A leucine on a helix of the target, a STAS domain-containing protein from Streptomyces, lay in the middle of the site covered by this nanobody. Alanines and other leucines surrounded it, with arginines and a glutamate nearby. All structures here were computed, and every statement about binding is a prediction from a modeled interface, with nothing measured.

Target sequence: METTEPHVLRLPPSVGPADLPRLRTELTALMGRAGPGLPLVCDAADLARPTLAAVDALARLRLTAGRHGRTLVVSGAPPELRALLALTGLTALLGGPPPDTGPTP

Starting nanobody: QVQLQESGGGLVQAGGSLRLSCAASGFTFSEGSFGWYRQAPGKEREFVAAILWTGGTIYADSVKGRFTISRDNAKNTVYLQMNSLKPEDTAVYYCAAYDNVGGIDNLYWGQGTQVTVSS

Predicted starting complex, target first:
Amino acid sequence: METTEPHVLRLPPSVGPADLPRLRTELTALMGRAGPGLPLVCDAADLARPTLAAVDALARLRLTAGRHGRTLVVSGAPPELRALLALTGLTALLGGPPPDTGPTP
Amino acid sequence: QVQLQESGGGLVQAGGSLRLSCAASGFTFSEGSFGWYRQAPGKEREFVAAILWTGGTIYADSVKGRFTISRDNAKNTVYLQMNSLKPEDTAVYYCAAYDNVGGIDNLYWGQGTQVTVSS
Repeated sequence: METTEPHVLRLPPSVGPADLPRLRTELTALMGRAGPGLPLVCDAADLARPTLAAVDALARLRLTAGRHGRTLVVSGAPPELRALLALTGLTALLGGPPPDTGPTP
Repeated sequence: QVQLQESGGGLVQAGGSLRLSCAASGFTFSEGSFGWYRQAPGKEREFVAAILWTGGTIYADSVKGRFTISRDNAKNTVYLQMNSLKPEDTAVYYCAAYDNVGGIDNLYWGQGTQVTVSS
């Protein structure tokens, strides 16, 4: 299947802090192309290593989208990235229900 | 049924150490990833540390260099070694477990153990 969808932000194989300004610029451009009611999609299928730097970048991109009233979700997340997102409180990026509160205090 | 049971909490003076344990059952421990969260009264629950099924570890900035997460697959137990404790570490500490079964992401929670750090 061809992946030429212009409304998807694709993560490079390696993501670090130096990539964030470029990714934010791409996210902003994506917001101009994607319908205003649709979630923005960040494709992580090419991410070679799900690292803390990648999780931090996704968290910051989520904040950027949120400032414009948009929802960001991740597609193609490798198993380790899914675990990291869930265990760091970023489950919303996986497209599931709002984070569960766990046992009632 | 998945059960997570925390233990090892208690009262300790600032600068002291505690080791928390989380015993897991009803769950294929070696395939799971685990984390610790904490919640102080009137505050939101916050992430503390995680250990993946691959052995990789992640820490919140507030605990780096002081806390160590580890796992013992033979005992189906996750540990949180807490050193150089500060009063701001006072909270109920919760163990969490993550797995993916049939493509579904699951997150399970323990009941919590109280840690109190006095000045």

Residues are numbered sequentially along each chain, without an antibody numbering scheme. In the starting model that leucine, target L87, lay against binder Y37 and F47 from the framework, A50 from CDR2 and Y98 from CDR3. Elsewhere, CDR2 covered target L52, E80 and L84, and binder D105 formed a salt bridge with target R82. Each round made a mutation in the reference, meaning the best design so far, and was judged against it.

Round 1 introduced S33Y in CDR1, and predicted binding deteriorated. The serine had only grazed target A83 and L87, and the tyrosine variant could not be placed on the target with confidence. A phenol ring may have needed more room than there was beside the helix. The starting design remained the reference.

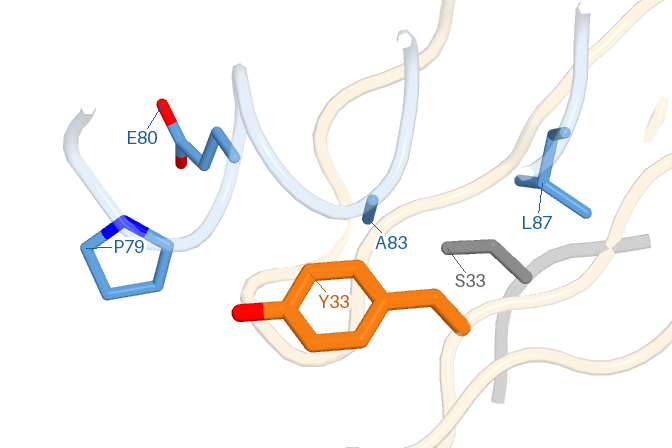
S33Y, with the old side chain in gray, the new one in orange, and target P79, E80, A83 and L87 in blue. Throughout, dashed lines are the polar contacts of just the one model drawn; some don't hold up in repeat predictions, and the text doesn't count them.

After N100L in round 2, the computed affinity was lower. This CDR3 asparagine had made only slight contact with target R82. The leucine variant gave no reliable pose, so contacts could not explain the loss, although a nonpolar side chain may be a poorer neighbor for arginine than an amide is. N100 was kept.

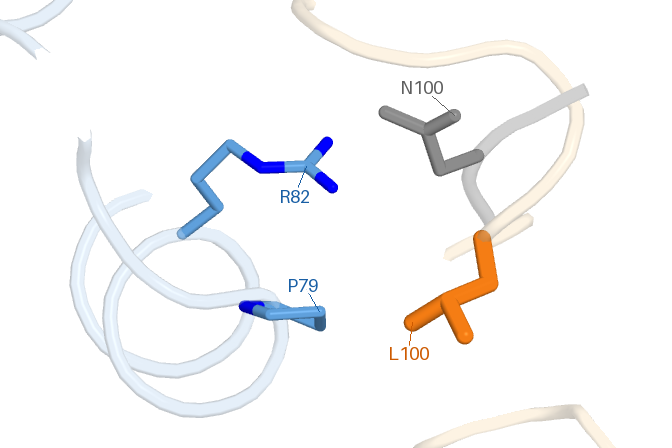
N100L beside target P79 and R82.

In round 3, G35F appeared strongly unfavorable to predicted binding. The glycine, in CDR1, had sat just within reach of target L87, and no dependable complex emerged with phenylalanine. Glycine has no side chain, and the space it left probably helped accommodate the target leucine. The mutation was dropped.

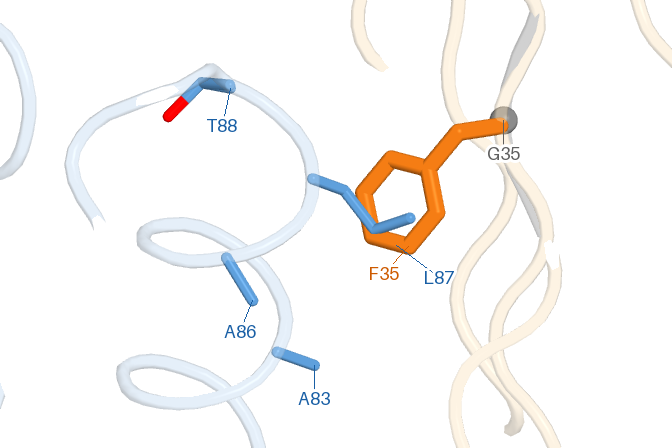
G35F laid onto the earlier design's pose, with target A83, A86, L87 and T88.

Modeled binding after L52V in round 4 remained comparable. Binder L52, in CDR2, had rested against target E80 and L84. The shorter valine kept only L84, while binder I58 picked up a contact with target V55. The loss and gain may have offset each other, and the reference kept its leucine.

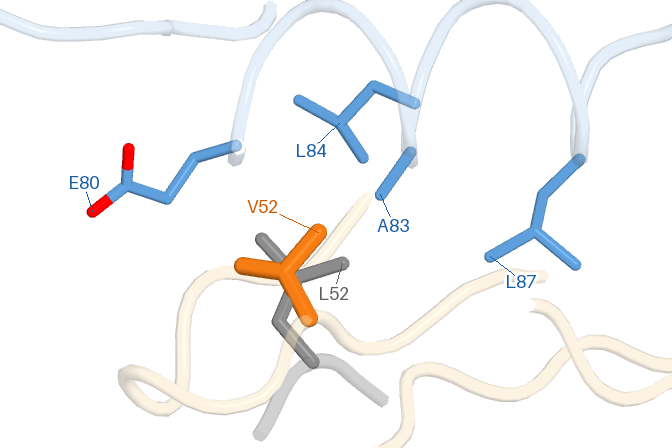
Binder L52V with target E80, A83, L84 and L87.

With A96L in round 5, the predicted affinity was higher. The alanine, at the base of CDR3, had scarcely reached target L87, whereas leucine packed against it. Binder L107 also came into contact with target A86. The longer nonpolar side chain presumably filled spare room around the central leucine, and A96L became the reference.

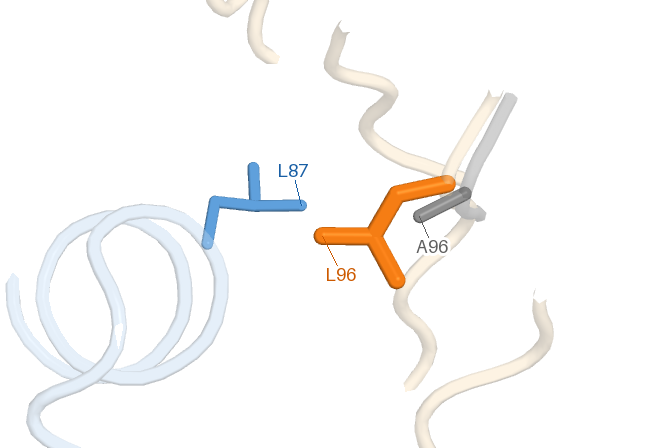
A96L next to target L87.

Placed in this reference in round 6, A50K was predicted to be very unfavorable to binding. The CDR2 alanine had lain directly against target L87, and the lysine variant had no trustworthy pose. A long, charged side chain was probably hard to bury where a methyl group had met a leucine. Alanine stayed.

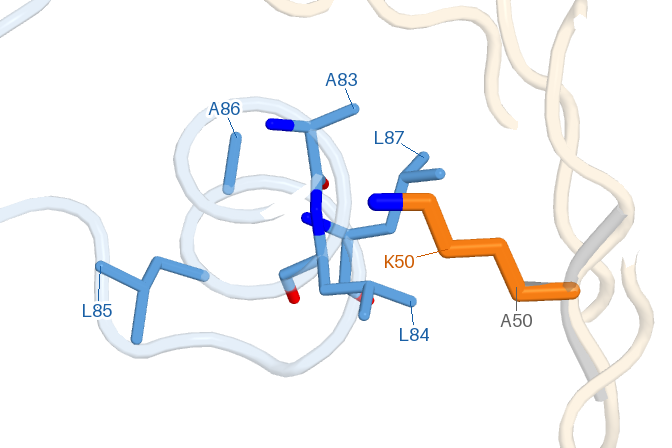
A50K overlaid on the earlier design's pose, with target residues A83 through L87.

Round 7 tested D105Q, and computed binding deteriorated sharply. The CDR3 aspartate had formed the salt bridge with target R82 and had also touched target L94. With glutamine, the binder's placement became uncertain. An amide can form hydrogen bonds but carries no charge, which suggested that the ion pair helped hold the binder in position. The mutation was not retained.

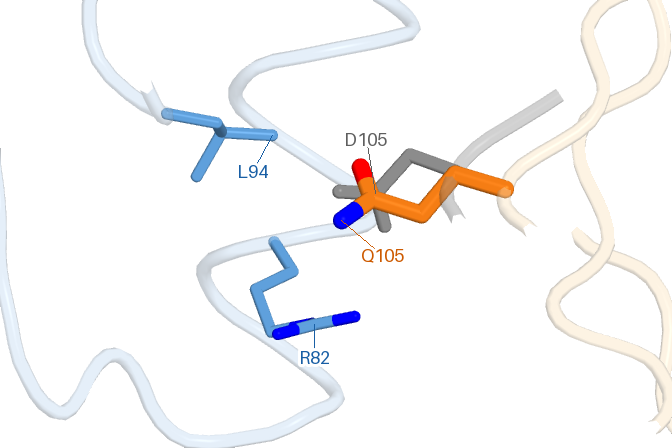
D105Q with target R82 and L94.

After G56R in round 8, the expected affinity rose. The CDR2 glycine had made no consistent contact, but arginine reached across to form a salt bridge with target E80 and a hydrogen bond to the backbone of target P50. Some packing was lost, between binder A50 and target L87 and between binder L52 and target L84. The new polar interactions apparently outweighed this, and A96L/G56R became the reference.

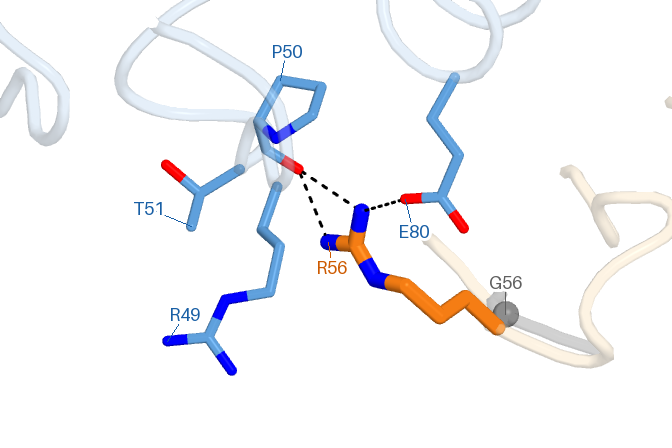
G56R among target R49, P50, T51 and E80.

T54Y, in round 9, seemed unfavorable to modeled binding. In the reference, this CDR2 threonine lay against target E80 and hydrogen-bonded to it, and tyrosine did the same. The contacts therefore did not account for the decline. Threonine was kept.

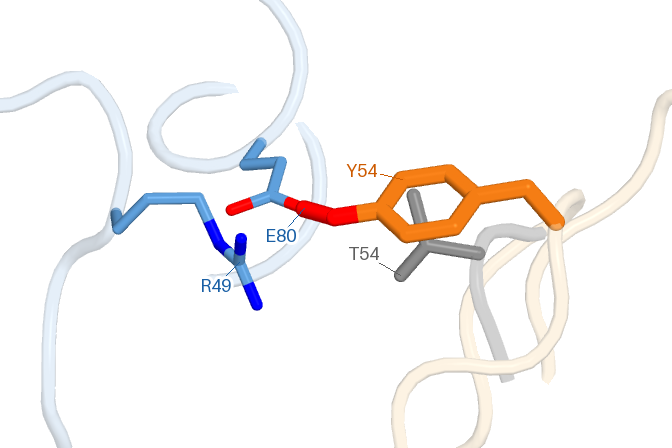
T54Y near target R49 and E80.

Round 10 applied D105Q to the A96L/G56R reference, and predicted binding deteriorated. This time the model showed the glutamine only brushing target R82 and L94, with the salt bridge gone. The penalty was milder than in round 7, perhaps because binder R56 now supplied another anchor. Aspartate was favored in both backgrounds and stayed.

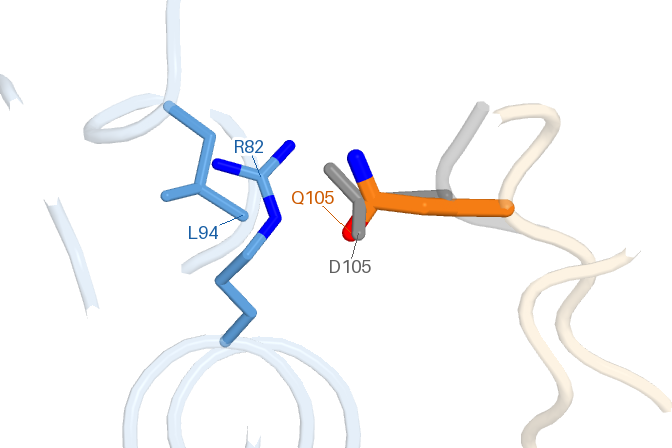
D105Q alongside target R82 and L94.

After L96P in round 11, the computed affinity was about the same. Proline packed against target L87 as leucine had. Together with round 5, this suggested that binder position 96 benefited from more nonpolar surface than alanine offered but was not strict about its shape. The reference retained L96.

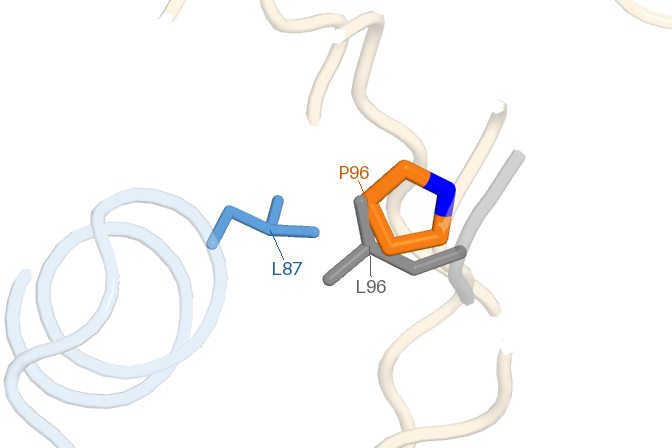
L96P next to target L87.

In round 12, A50E looked highly unfavorable to predicted binding. By then the alanine touched target L87 only lightly, yet the glutamate variant yielded no credible pose. Since lysine had also fared badly here, the likely problem was bulk or buried charge of either sign. The reference was unchanged.

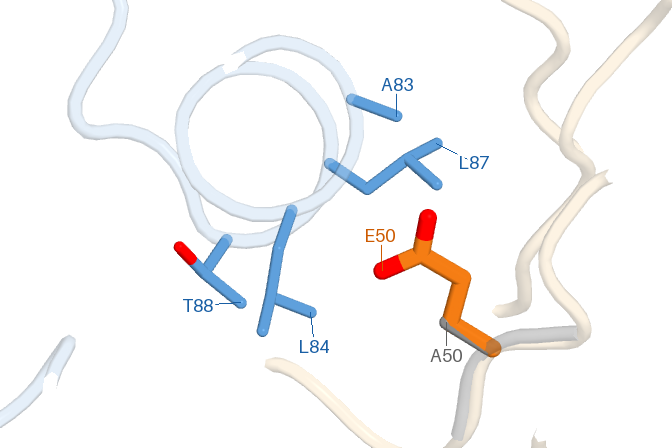
A50E placed on the earlier design's pose, with target A83, L84, L87 and T88.

When S33Y was made in the A96L/G56R reference in round 13, modeled binding deteriorated greatly. As in round 1, the serine had merely skimmed target A83 and L87, and tyrosine left the complex poorly defined. The mutations carried forward had evidently not made this spot any more tolerant of a ring, and serine remained.

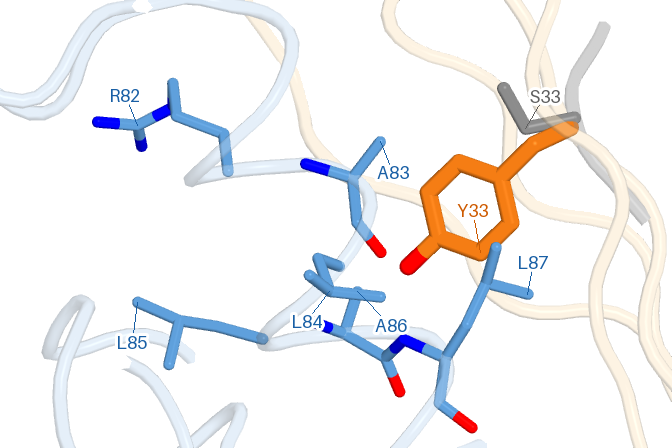
S33Y laid onto the earlier design's pose, with target residues R82 through L87.

After I58F in round 14, the predicted affinity was much higher. The CDR2 isoleucine had packed against target L52 and L84, and phenylalanine met the same residues, so no new partner explained the gain. A broad, flat ring may have covered these leucines more fully than a branched chain did. A96L/G56R/I58F became the reference.

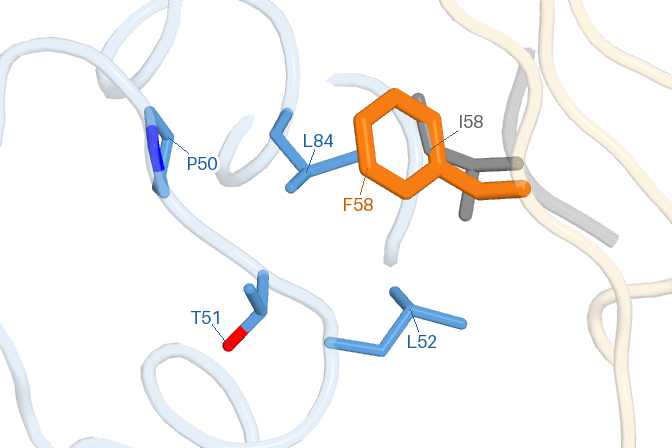
I58F with target P50, T51, L52 and L84.

Round 15 introduced F58V, which appeared unfavorable to computed binding. Valine still reached target L52 and L84. Isoleucine and valine both branch close to the backbone and both ranked below phenylalanine, consistent with a patch that suited an aromatic ring better. F58 was retained.

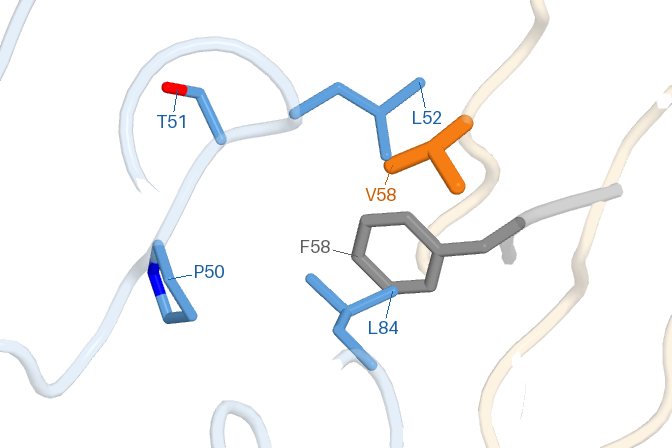
F58V with target P50, T51, L52 and L84.

Predicted binding after N106H in round 16 remained comparable. This CDR3 asparagine had made marginal contact with P99 in a target loop, and histidine made no lasting contact at all. The position seemed to contribute little with either residue, and the reference stood.

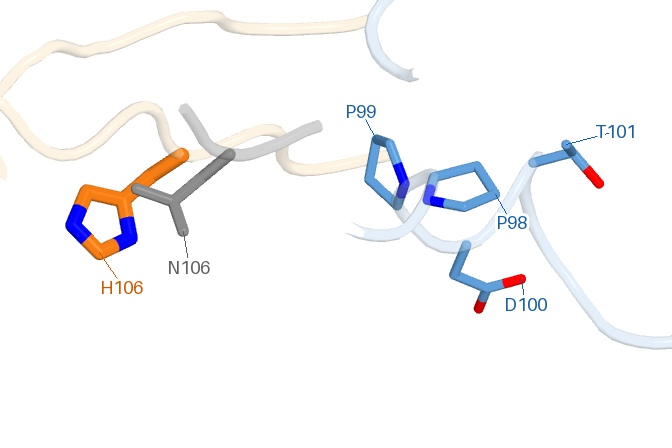
N106H near target P98, P99, D100 and T101.

With Y98E in round 17, the expected affinity was far lower. The CDR3 tyrosine had stretched across target A83, A86 and L87. Glutamate still met A83 and L87 but lost A86. Trading a ring for a carboxylate probably cost both packing area and the energy of stripping water from a charge beside a nonpolar surface. Tyrosine was kept.

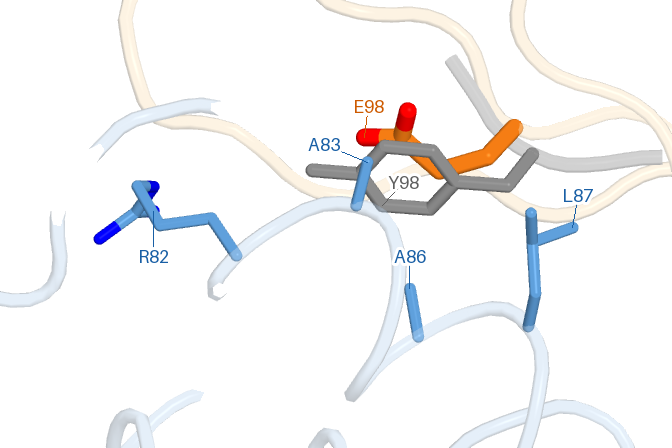
Y98E with target R82, A83, A86 and L87.

The best design overall was A96L/G56R/I58F. It was predicted to bind far better than the start, and its interface was modeled with confidence.

Final nanobody: QVQLQESGGGLVQAGGSLRLSCAASGFTFSEGSFGWYRQAPGKEREFVAAILWTGRTFYADSVKGRFTISRDNAKNTVYLQMNSLKPEDTAVYYCLAYDNVGGIDNLYWGQGTQVTVSS

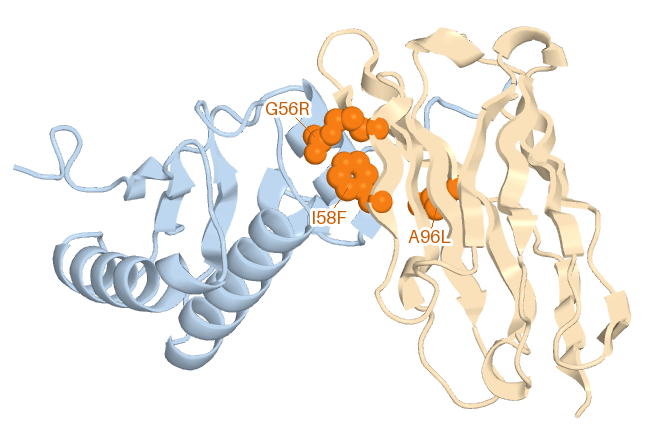
The final complex, with the target in pale blue, the binder in pale orange, and the side chains from G56R, I58F and A96L as orange spheres.

The predictions favored a binder that enclosed target L87 and its helical neighbors in nonpolar side chains. That meant leucine or proline at binder position 96, tyrosine at 98 across target A83, A86 and L87, and phenylalanine at 58 over target L52 and L84. Binder Y37 also hydrogen-bonded to the target backbone from L87 to G89, F47 lay against target T88, and W53 covered target P79 and E80, although none of these binder residues was varied.

Around that core, the models favored complementary charges: aspartate at binder position 105 for target R82, and arginine at 56 for target E80, even with the like charge of target R49 close by. Threonine was preferred to tyrosine at binder position 54, while 52 accepted valine and 106 accepted histidine. The changes to avoid were neutralizing binder D105, putting an acid at 98 or a leucine at 100, and crowding the small residues that faced target L87. Binder S33, G35 and A50 offered little surface of their own, but the predictions favored keeping them small and uncharged.